# Side-chain replacements in a minibinder against a Haloplanus DUF7344 protein

The surface covered by the binder on its target, a DUF7344 domain-containing protein from Haloplanus, was mostly helical, with nonpolar side chains interspersed among charged ones. The 93-residue minibinder met it mainly through its second and third helices. All structures and binding outcomes described here were computed, and none was measured.

Target sequence: MTTSNTCDSTVDDDPGENRHDEADTERLDAVFEVLADARRRRVIRVLSGGETEVTTVATLAEALAERDPAPVDRLVVSLGHVHLPKLDAAGVIDYLPDRSTVRYDGAPLAERLLKEC

Starting binder sequence: SPRRRKYLRIARRHVESAIEVMRREFGPNEEIEKMFRSAFEIFVELFDEDVDRGTDKQLSRIVRKFFEYLKSVFEDELGKEGAELYEEYVKNN

Predicted structure:
Amino acid sequence: MTTSNTCDSTVDDDPGENRHDEADTERLDAVFEVLADARRRRVIRVLSGGETEVTTVATLAEALAERDPAPVDRLVVSLGHVHLPKLDAAGVIDYLPDRSTVRYDGAPLAERLLKEC
Amino acid sequence: SPRRRKYLRIARRHVESAIEVMRREFGPNEEIEKMFRSAFEIFVELFDEDVDRGTDKQLSRIVRKFFEYLKSVFEDELGKEGAELYEEYVKNN
Repeated sequence: MTTSNTCDSTVDDDPGENRHDEADTERLDAVFEVLADARRRRVIRVLSGGETEVTTVATLAEALAERDPAPVDRLVVSLGHVHLPKLDAAGVIDYLPDRSTVRYDGAPLAERLLKEC
Repeated sequence: SPRRRKYLRIARRHVESAIEVMRREFGPNEEIEKMFRSAFEIFVELFDEDVDRGTDKQLSRIVRKFFEYLKSVFEDELGKEGAELYEEYVKNN
């Protein structure tokens, strides 16, 4: 049966309401996708434990290498080409490839998931 | 709501399957089981903030990404072969 939503077409057709719902859902979806990799989880743990908002890719790679069998130069490449772009696209970090730096001022949703898991 | 119950049942089954595969293949481990159960509790809290706003397509994607997250955590804790057994179990059950 047709719903009464057609009676309030201006309200129901508001792109803002639909956009808001999609943004909230996509944020949750992005968090699980970005956290579905051990190296990205470790990046967030390193950034969350740091004292400054800005870190270099090299510093992150060295921190990861403490628990990753890959050599640091391989971690630098994978961070720069795969993981940091994905974290940036998800809004978790600001990745500045021209300066090889990462800016992080907190990601409460991702950090909560990592703390409990 | 019936939509909420549908998707939460699937997500809960993913967690219960991880615990069952872990127990079967690696023996019981209370800390790892608590990790999986805590992940479900956090998923429920976050999902409830968005469930009435999302489309079925978006909610189904969220549950699938939750499964991929659980599989990655399983691999990190119990190894790649274990994660493959977990994934196979979910696909066959």

Each step made one or more replacements in the running best and was judged against it. Residues belong to the binder unless identified as the target's.

## Step 1: D76->L

In our computational screen, D76->L was predicted to weaken binding greatly. D76, in helix 3, had rested against target A38 and formed a salt bridge with target R41. The variant could not be reliably placed on the target, plausibly because leucine offered no charge to pair with the arginine. Aspartate was retained.

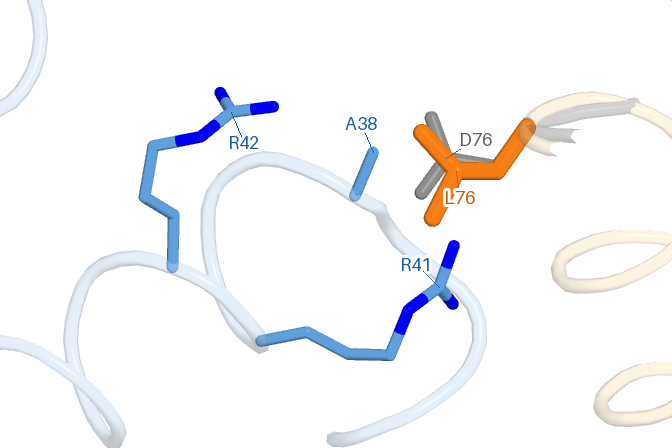
D76->L laid onto the earlier pose, with the old side chain in gray, the new one in orange and target A38, R41 and R42 in blue. Dashes in these pictures mark polar contacts in a single prediction; the text counts only contacts that most of the models share.

## Step 2: I62->L

The predicted verdict on I62->L was essentially unchanged binding. This helix 3 position kept its contacts with target L28 and D29 and exchanged target T25 for F32, while D76 gained a salt bridge to target R42. The two similarly sized hydrophobic residues seemed to fit equally well, and isoleucine stayed.

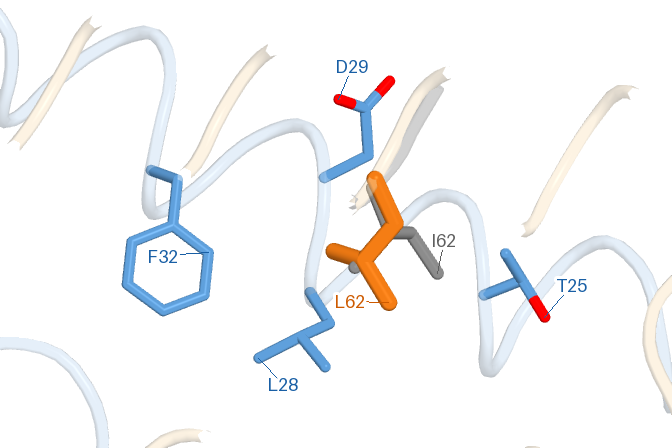
I62->L beside target T25, L28, D29 and F32.

## Step 3: L46->I and S72->Y

The combined L46->I and S72->Y change hurt modelled binding severely. L46, in helix 2, had lain against target L28 and L109. S72, in helix 3, had hydrogen-bonded to the backbone of target A36 and to target R41. No dependable binding arrangement emerged, and the pair was dropped. Tyrosine may have crowded the serine's site, although neither replacement was tested alone.

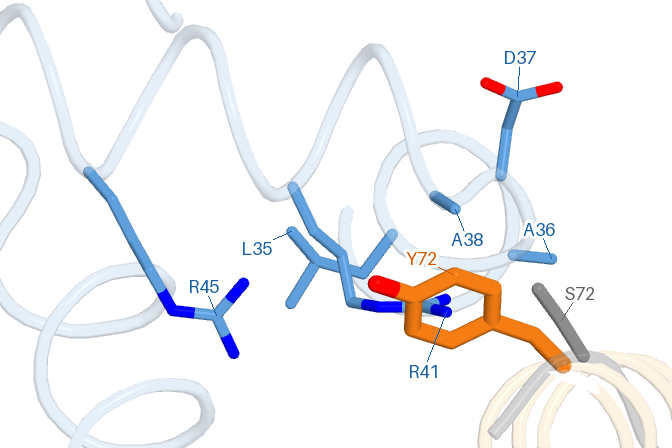
S72->Y laid onto the earlier pose, near target A36, D37, A38 and R41.

## Step 4: S38->A

Scoring S38->A suggested little change in predicted binding to the target. Alanine touched target E116 from helix 2 as serine had, so the hydroxyl appeared dispensable. Elsewhere, M35 reached target E116 and D76 paired with target R42, while I42 lost target E116 and Y69 lost target C117. The running best stood.

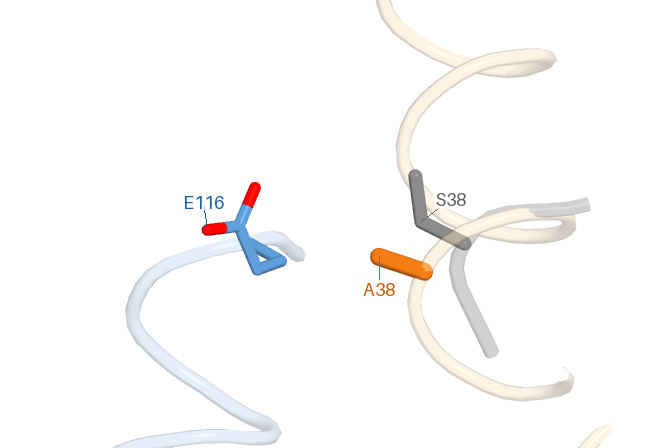
S38->A next to target E116.

## Step 5: G54->S

The main point about G54->S was that it strengthened the predicted interaction with the target. Glycine, in a loop, had only grazed target T25, and serine made no persistent contact. However, D50 no longer sat close to the like charge of target D24, and R53 and Q58 lost their packing against target D21 and T25, respectively. A less flexible loop may have eased the repulsion, but the contacts did not settle the cause. S54 was carried forward.

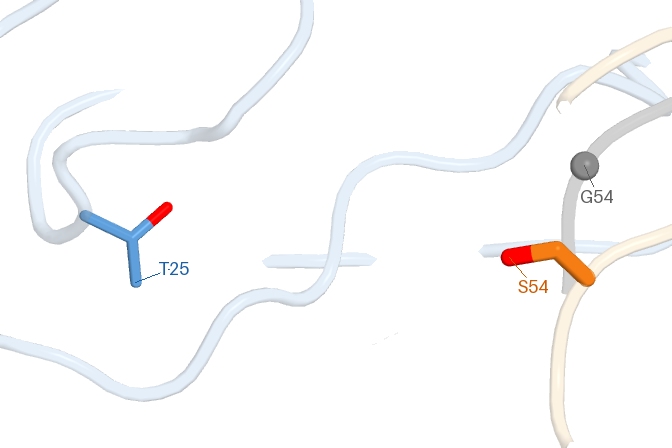
G54->S with target T25.

## Step 6: S72->K

For the S72->K variant, binding was expected to be far weaker than the running best's. Serine had fitted closely against target A36 while hydrogen-bonding to its backbone and to target R41, whereas lysine yielded no credible complex. A long, positive side chain probably suited neither the space nor the neighbouring arginine. Serine was kept.

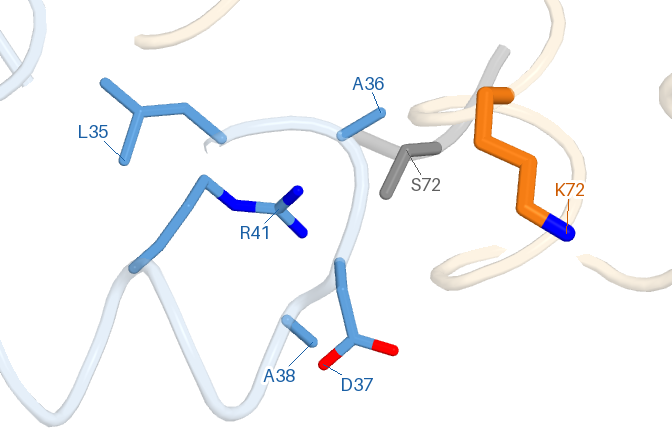
S72->K among target L35, A36, D37, A38 and R41.

## Step 7: E41->K

In the screen, E41->K was predicted to leave binding about the same. Neither residue at this helix 2 position engaged the target consistently, which likely explained why reversing the charge mattered so little. The replacement was not adopted.

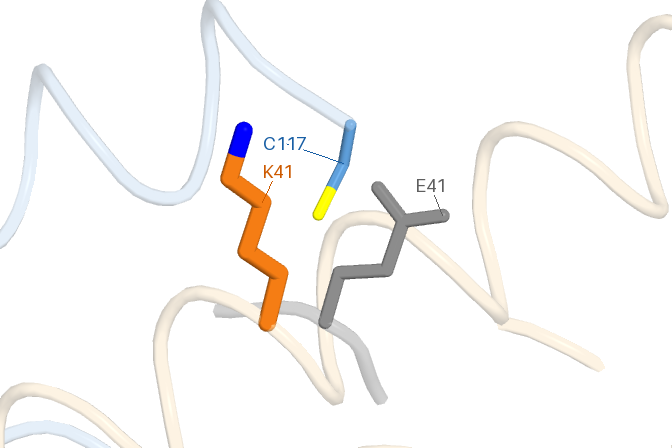
E41->K shown with target C117.

## Step 8: F43->P and S72->L

The computed verdict on F43->P with S72->L was sharply reduced binding. F43 had packed against target F32, and S72 had bonded to target A36 and R41, but the variant's position on the target was uncertain. Proline could have distorted helix 2, and leucine lacked serine's hydroxyl. Either or both may have been responsible, and both were discarded.

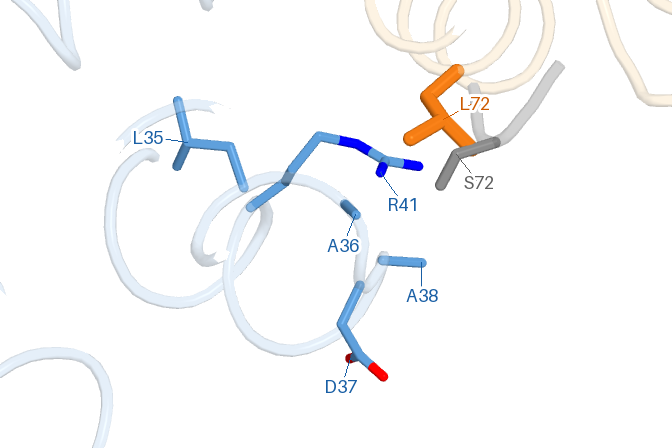
S72->L near target L35, A36, D37, A38 and R41.

## Step 9: R53->Q and Y69->N

Together, R53->Q and Y69->N hurt predicted binding greatly. Loop position 53 had no lasting target contact before or after. Y69, in helix 3, had covered target F32 and L35. In a different binding pose, asparagine still touched target F32 but lost L35 and hydrogen-bonded to target D29. Removing an aromatic ring from this nonpolar patch was the likelier cause, though it was not isolated. Neither replacement was kept.

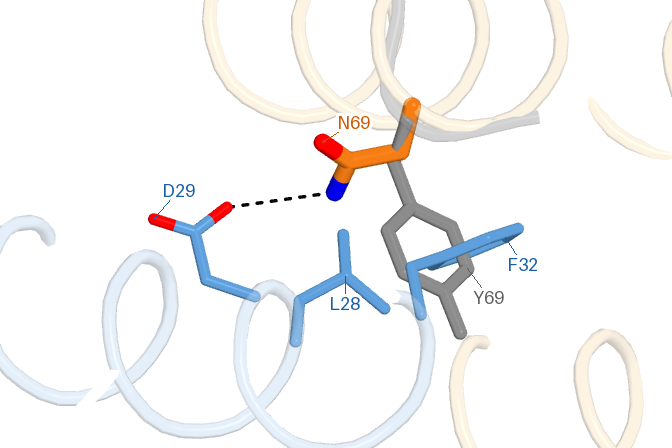
Y69->N with target L28, D29 and F32, the old binder laid onto the new pose.

## Step 10: R53->S

Evaluation of R53->S suggested roughly unchanged binding in the model. Serine touched target D21, which arginine had not steadily done in the running best, while I62 lost contact with target D29. These small shifts may have offset each other, and arginine remained.

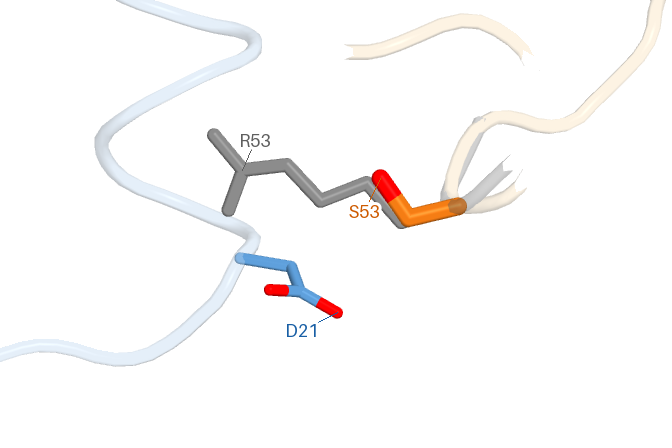
R53->S beside target D21, the old binder laid onto the new pose.

## Step 11: S38->A and E84->D

The finding for S38->A with E84->D was that it left the predicted strength of the interaction about as it was. Alanine only brushed target E116, where serine had packed, and position 84 in helix 4 made no regular contact in either form. The binder shifted and Y69 reached target L113, without evident benefit. The pair was set aside.

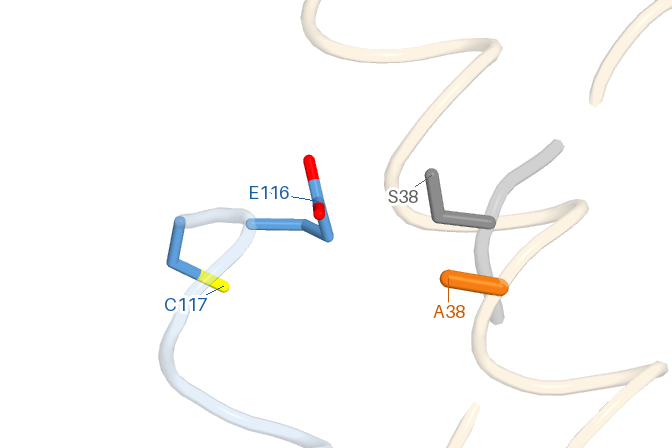
S38->A with target E116 and C117.

## Step 12: R61->Y

For the R61->Y variant, binding was expected to be weaker than the running best's. The salt bridge from R61, in helix 3, to target D29 gave way to a hydrogen bond with target E33. The binder also moved, and S38 lost target E116. A neutral hydrogen bond was apparently a poor substitute for a charge pair on this acidic stretch, and arginine was retained.

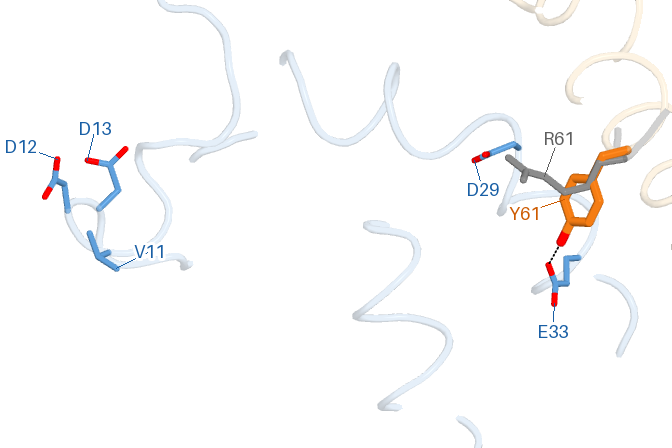
R61->Y near target residues including D29 and E33.

## Step 13: R53->F and S72->R

In the screen, R53->F with S72->R was predicted to weaken binding drastically. R53 had held no steady contact, whereas S72 had hydrogen-bonded to target A36 and R41. No trustworthy pose was found. A bulky cation beside target R41 was the probable difficulty, as with lysine in step 6, although phenylalanine could have contributed. Both were dropped.

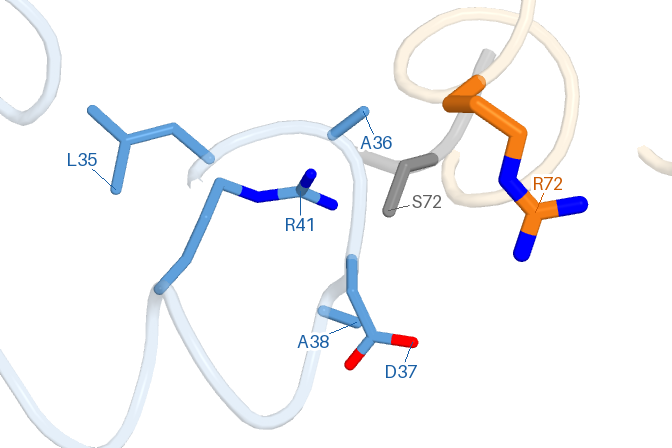
S72->R among target L35, A36, D37, A38 and R41.

## Step 14: D50->V

The predicted verdict on D50->V was greatly improved binding. Aspartate, in helix 2, had made only glancing contact with target L28, whereas valine packed against target D24 and T25. L46 also reached target L113, and R53 formed a salt bridge with target D21. Removing a negative charge near the target's D21 and D24 probably let this region settle closer. V50 joined S54 in the running best.

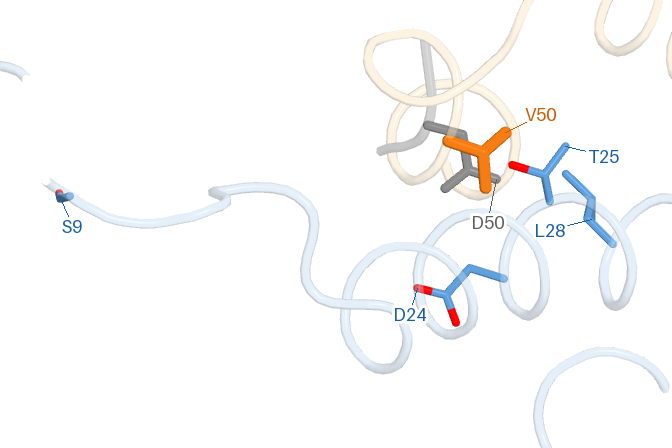
D50->V with target S9, D24, T25 and L28.

## Step 15: V15->A and D76->E

The paired V15->A and D76->E change was about neutral for modelled binding. Position 15, in helix 1, had no consistent target contact either way. Glutamate at 76 preserved the packing on target A38 and the salt bridge to target R41, though not the one to target R42. Set beside step 1, this suggested that charge mattered more here than length. Neither replacement was adopted.

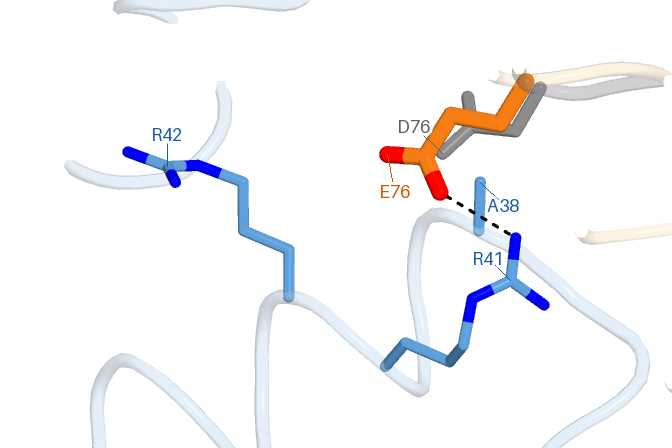
D76->E beside target A38, R41 and R42.

## Step 16: R61->Y in the V50 background

Scoring R61->Y again, now with V50 present, suggested much poorer predicted binding. Tyrosine still lay against target D29 but could not form the salt bridge. K65 also lost its salt bridges to target D29 and E33, and L46 parted from target L113. The disruption thus seemed to spread through neighbouring charge pairs, and arginine stayed.

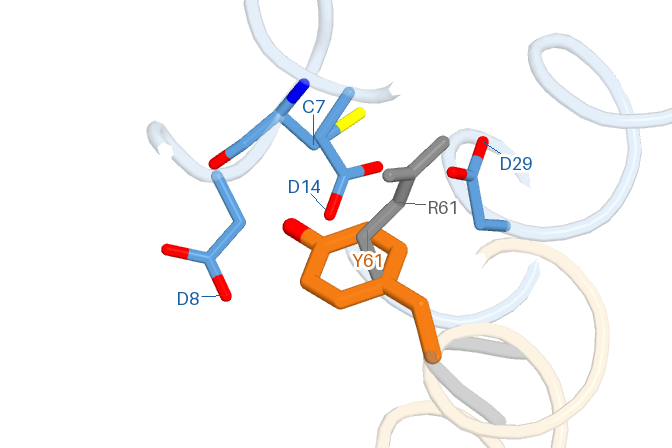
R61->Y with target C7, D8, D14 and D29, the old binder laid onto the new pose.

## Step 17: F66->M

The main point about F66->M was that it left the computed interaction about as strong. Methionine met target F32 from helix 3 just as phenylalanine had, although M35 lost target C117. A flexible nonpolar chain could apparently stand in for the ring, but with no gain, F66 remained.

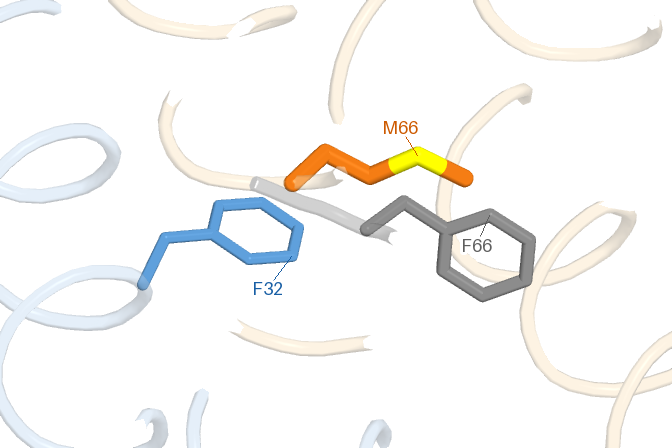
F66->M against target F32.

## Step 18: A39->L and Y69->F

For the variant with A39->L and Y69->F, binding was expected to be stronger than the running best's. Leucine reached from helix 2 to target E116 and C117, where alanine had made no stable contact. Phenylalanine kept tyrosine's contacts with target F32 and L35 and added target C117. L46 lost target L113, and D76 lost its salt bridge to target R42. Fuller packing around the target's C117 may have outweighed these losses, but neither replacement could be credited alone. Both were carried forward.

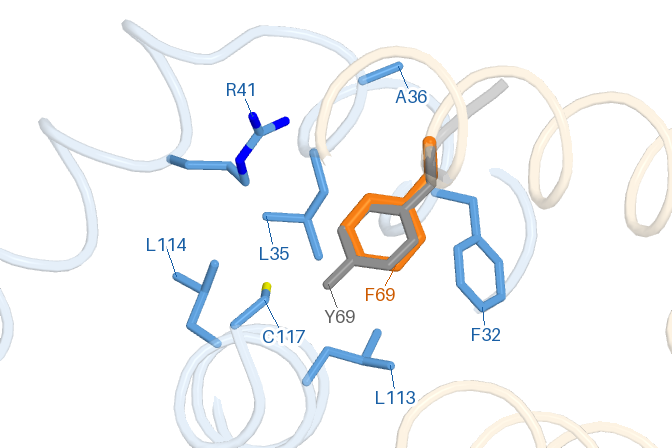
Y69->F among target residues including F32, L35 and C117.

## The resulting design and its interface

The best design overall combined A39->L, D50->V, G54->S and Y69->F. It was predicted to bind far better than the starting design, and its interface was modelled with confidence.

Final binder sequence: SPRRRKYLRIARRHVESAIEVMRREFGPNEEIEKMFRSLFEIFVELFDEVVDRSTDKQLSRIVRKFFEFLKSVFEDELGKEGAELYEEYVKNN

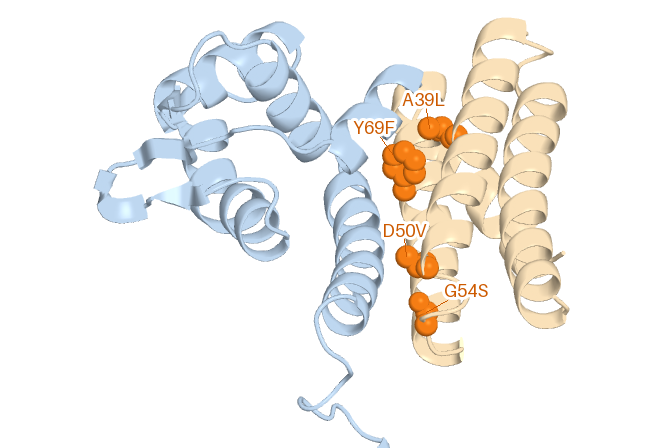
The whole final complex, with the target in pale blue, the binder in pale orange and the side chains that differ from the start as orange spheres.

The predictions favored a nonpolar binder face over target L28, F32, L35, L109, L113 and C117. M35, L39, I42, F43, L46, I62, F66, F69 and V73 supplied it, although several were never varied alone. Leucine at 62 and methionine at 66 were tolerated, and leucine at 39 with phenylalanine at 69 was preferred as a pair. Near target D24, valine at 50 was strongly favored over aspartate, and loop position 54 did better with serine than with glycine.

Around that face, the predictions favored complementary polar groups. Positive R61 and K65 faced target E26, D29 and E33, an acidic residue at 76 paired with target R41, and a small, hydrogen-bonding serine at 72 fitted against target A36 and R41. Positions 38, 41 and 53 tolerated the single replacements tried. The models argued against giving up the charge at 61 or 76 and against bulky side chains at 72. Less directly, through paired replacements, they also cautioned against proline within helix 2 and a small polar residue at 69.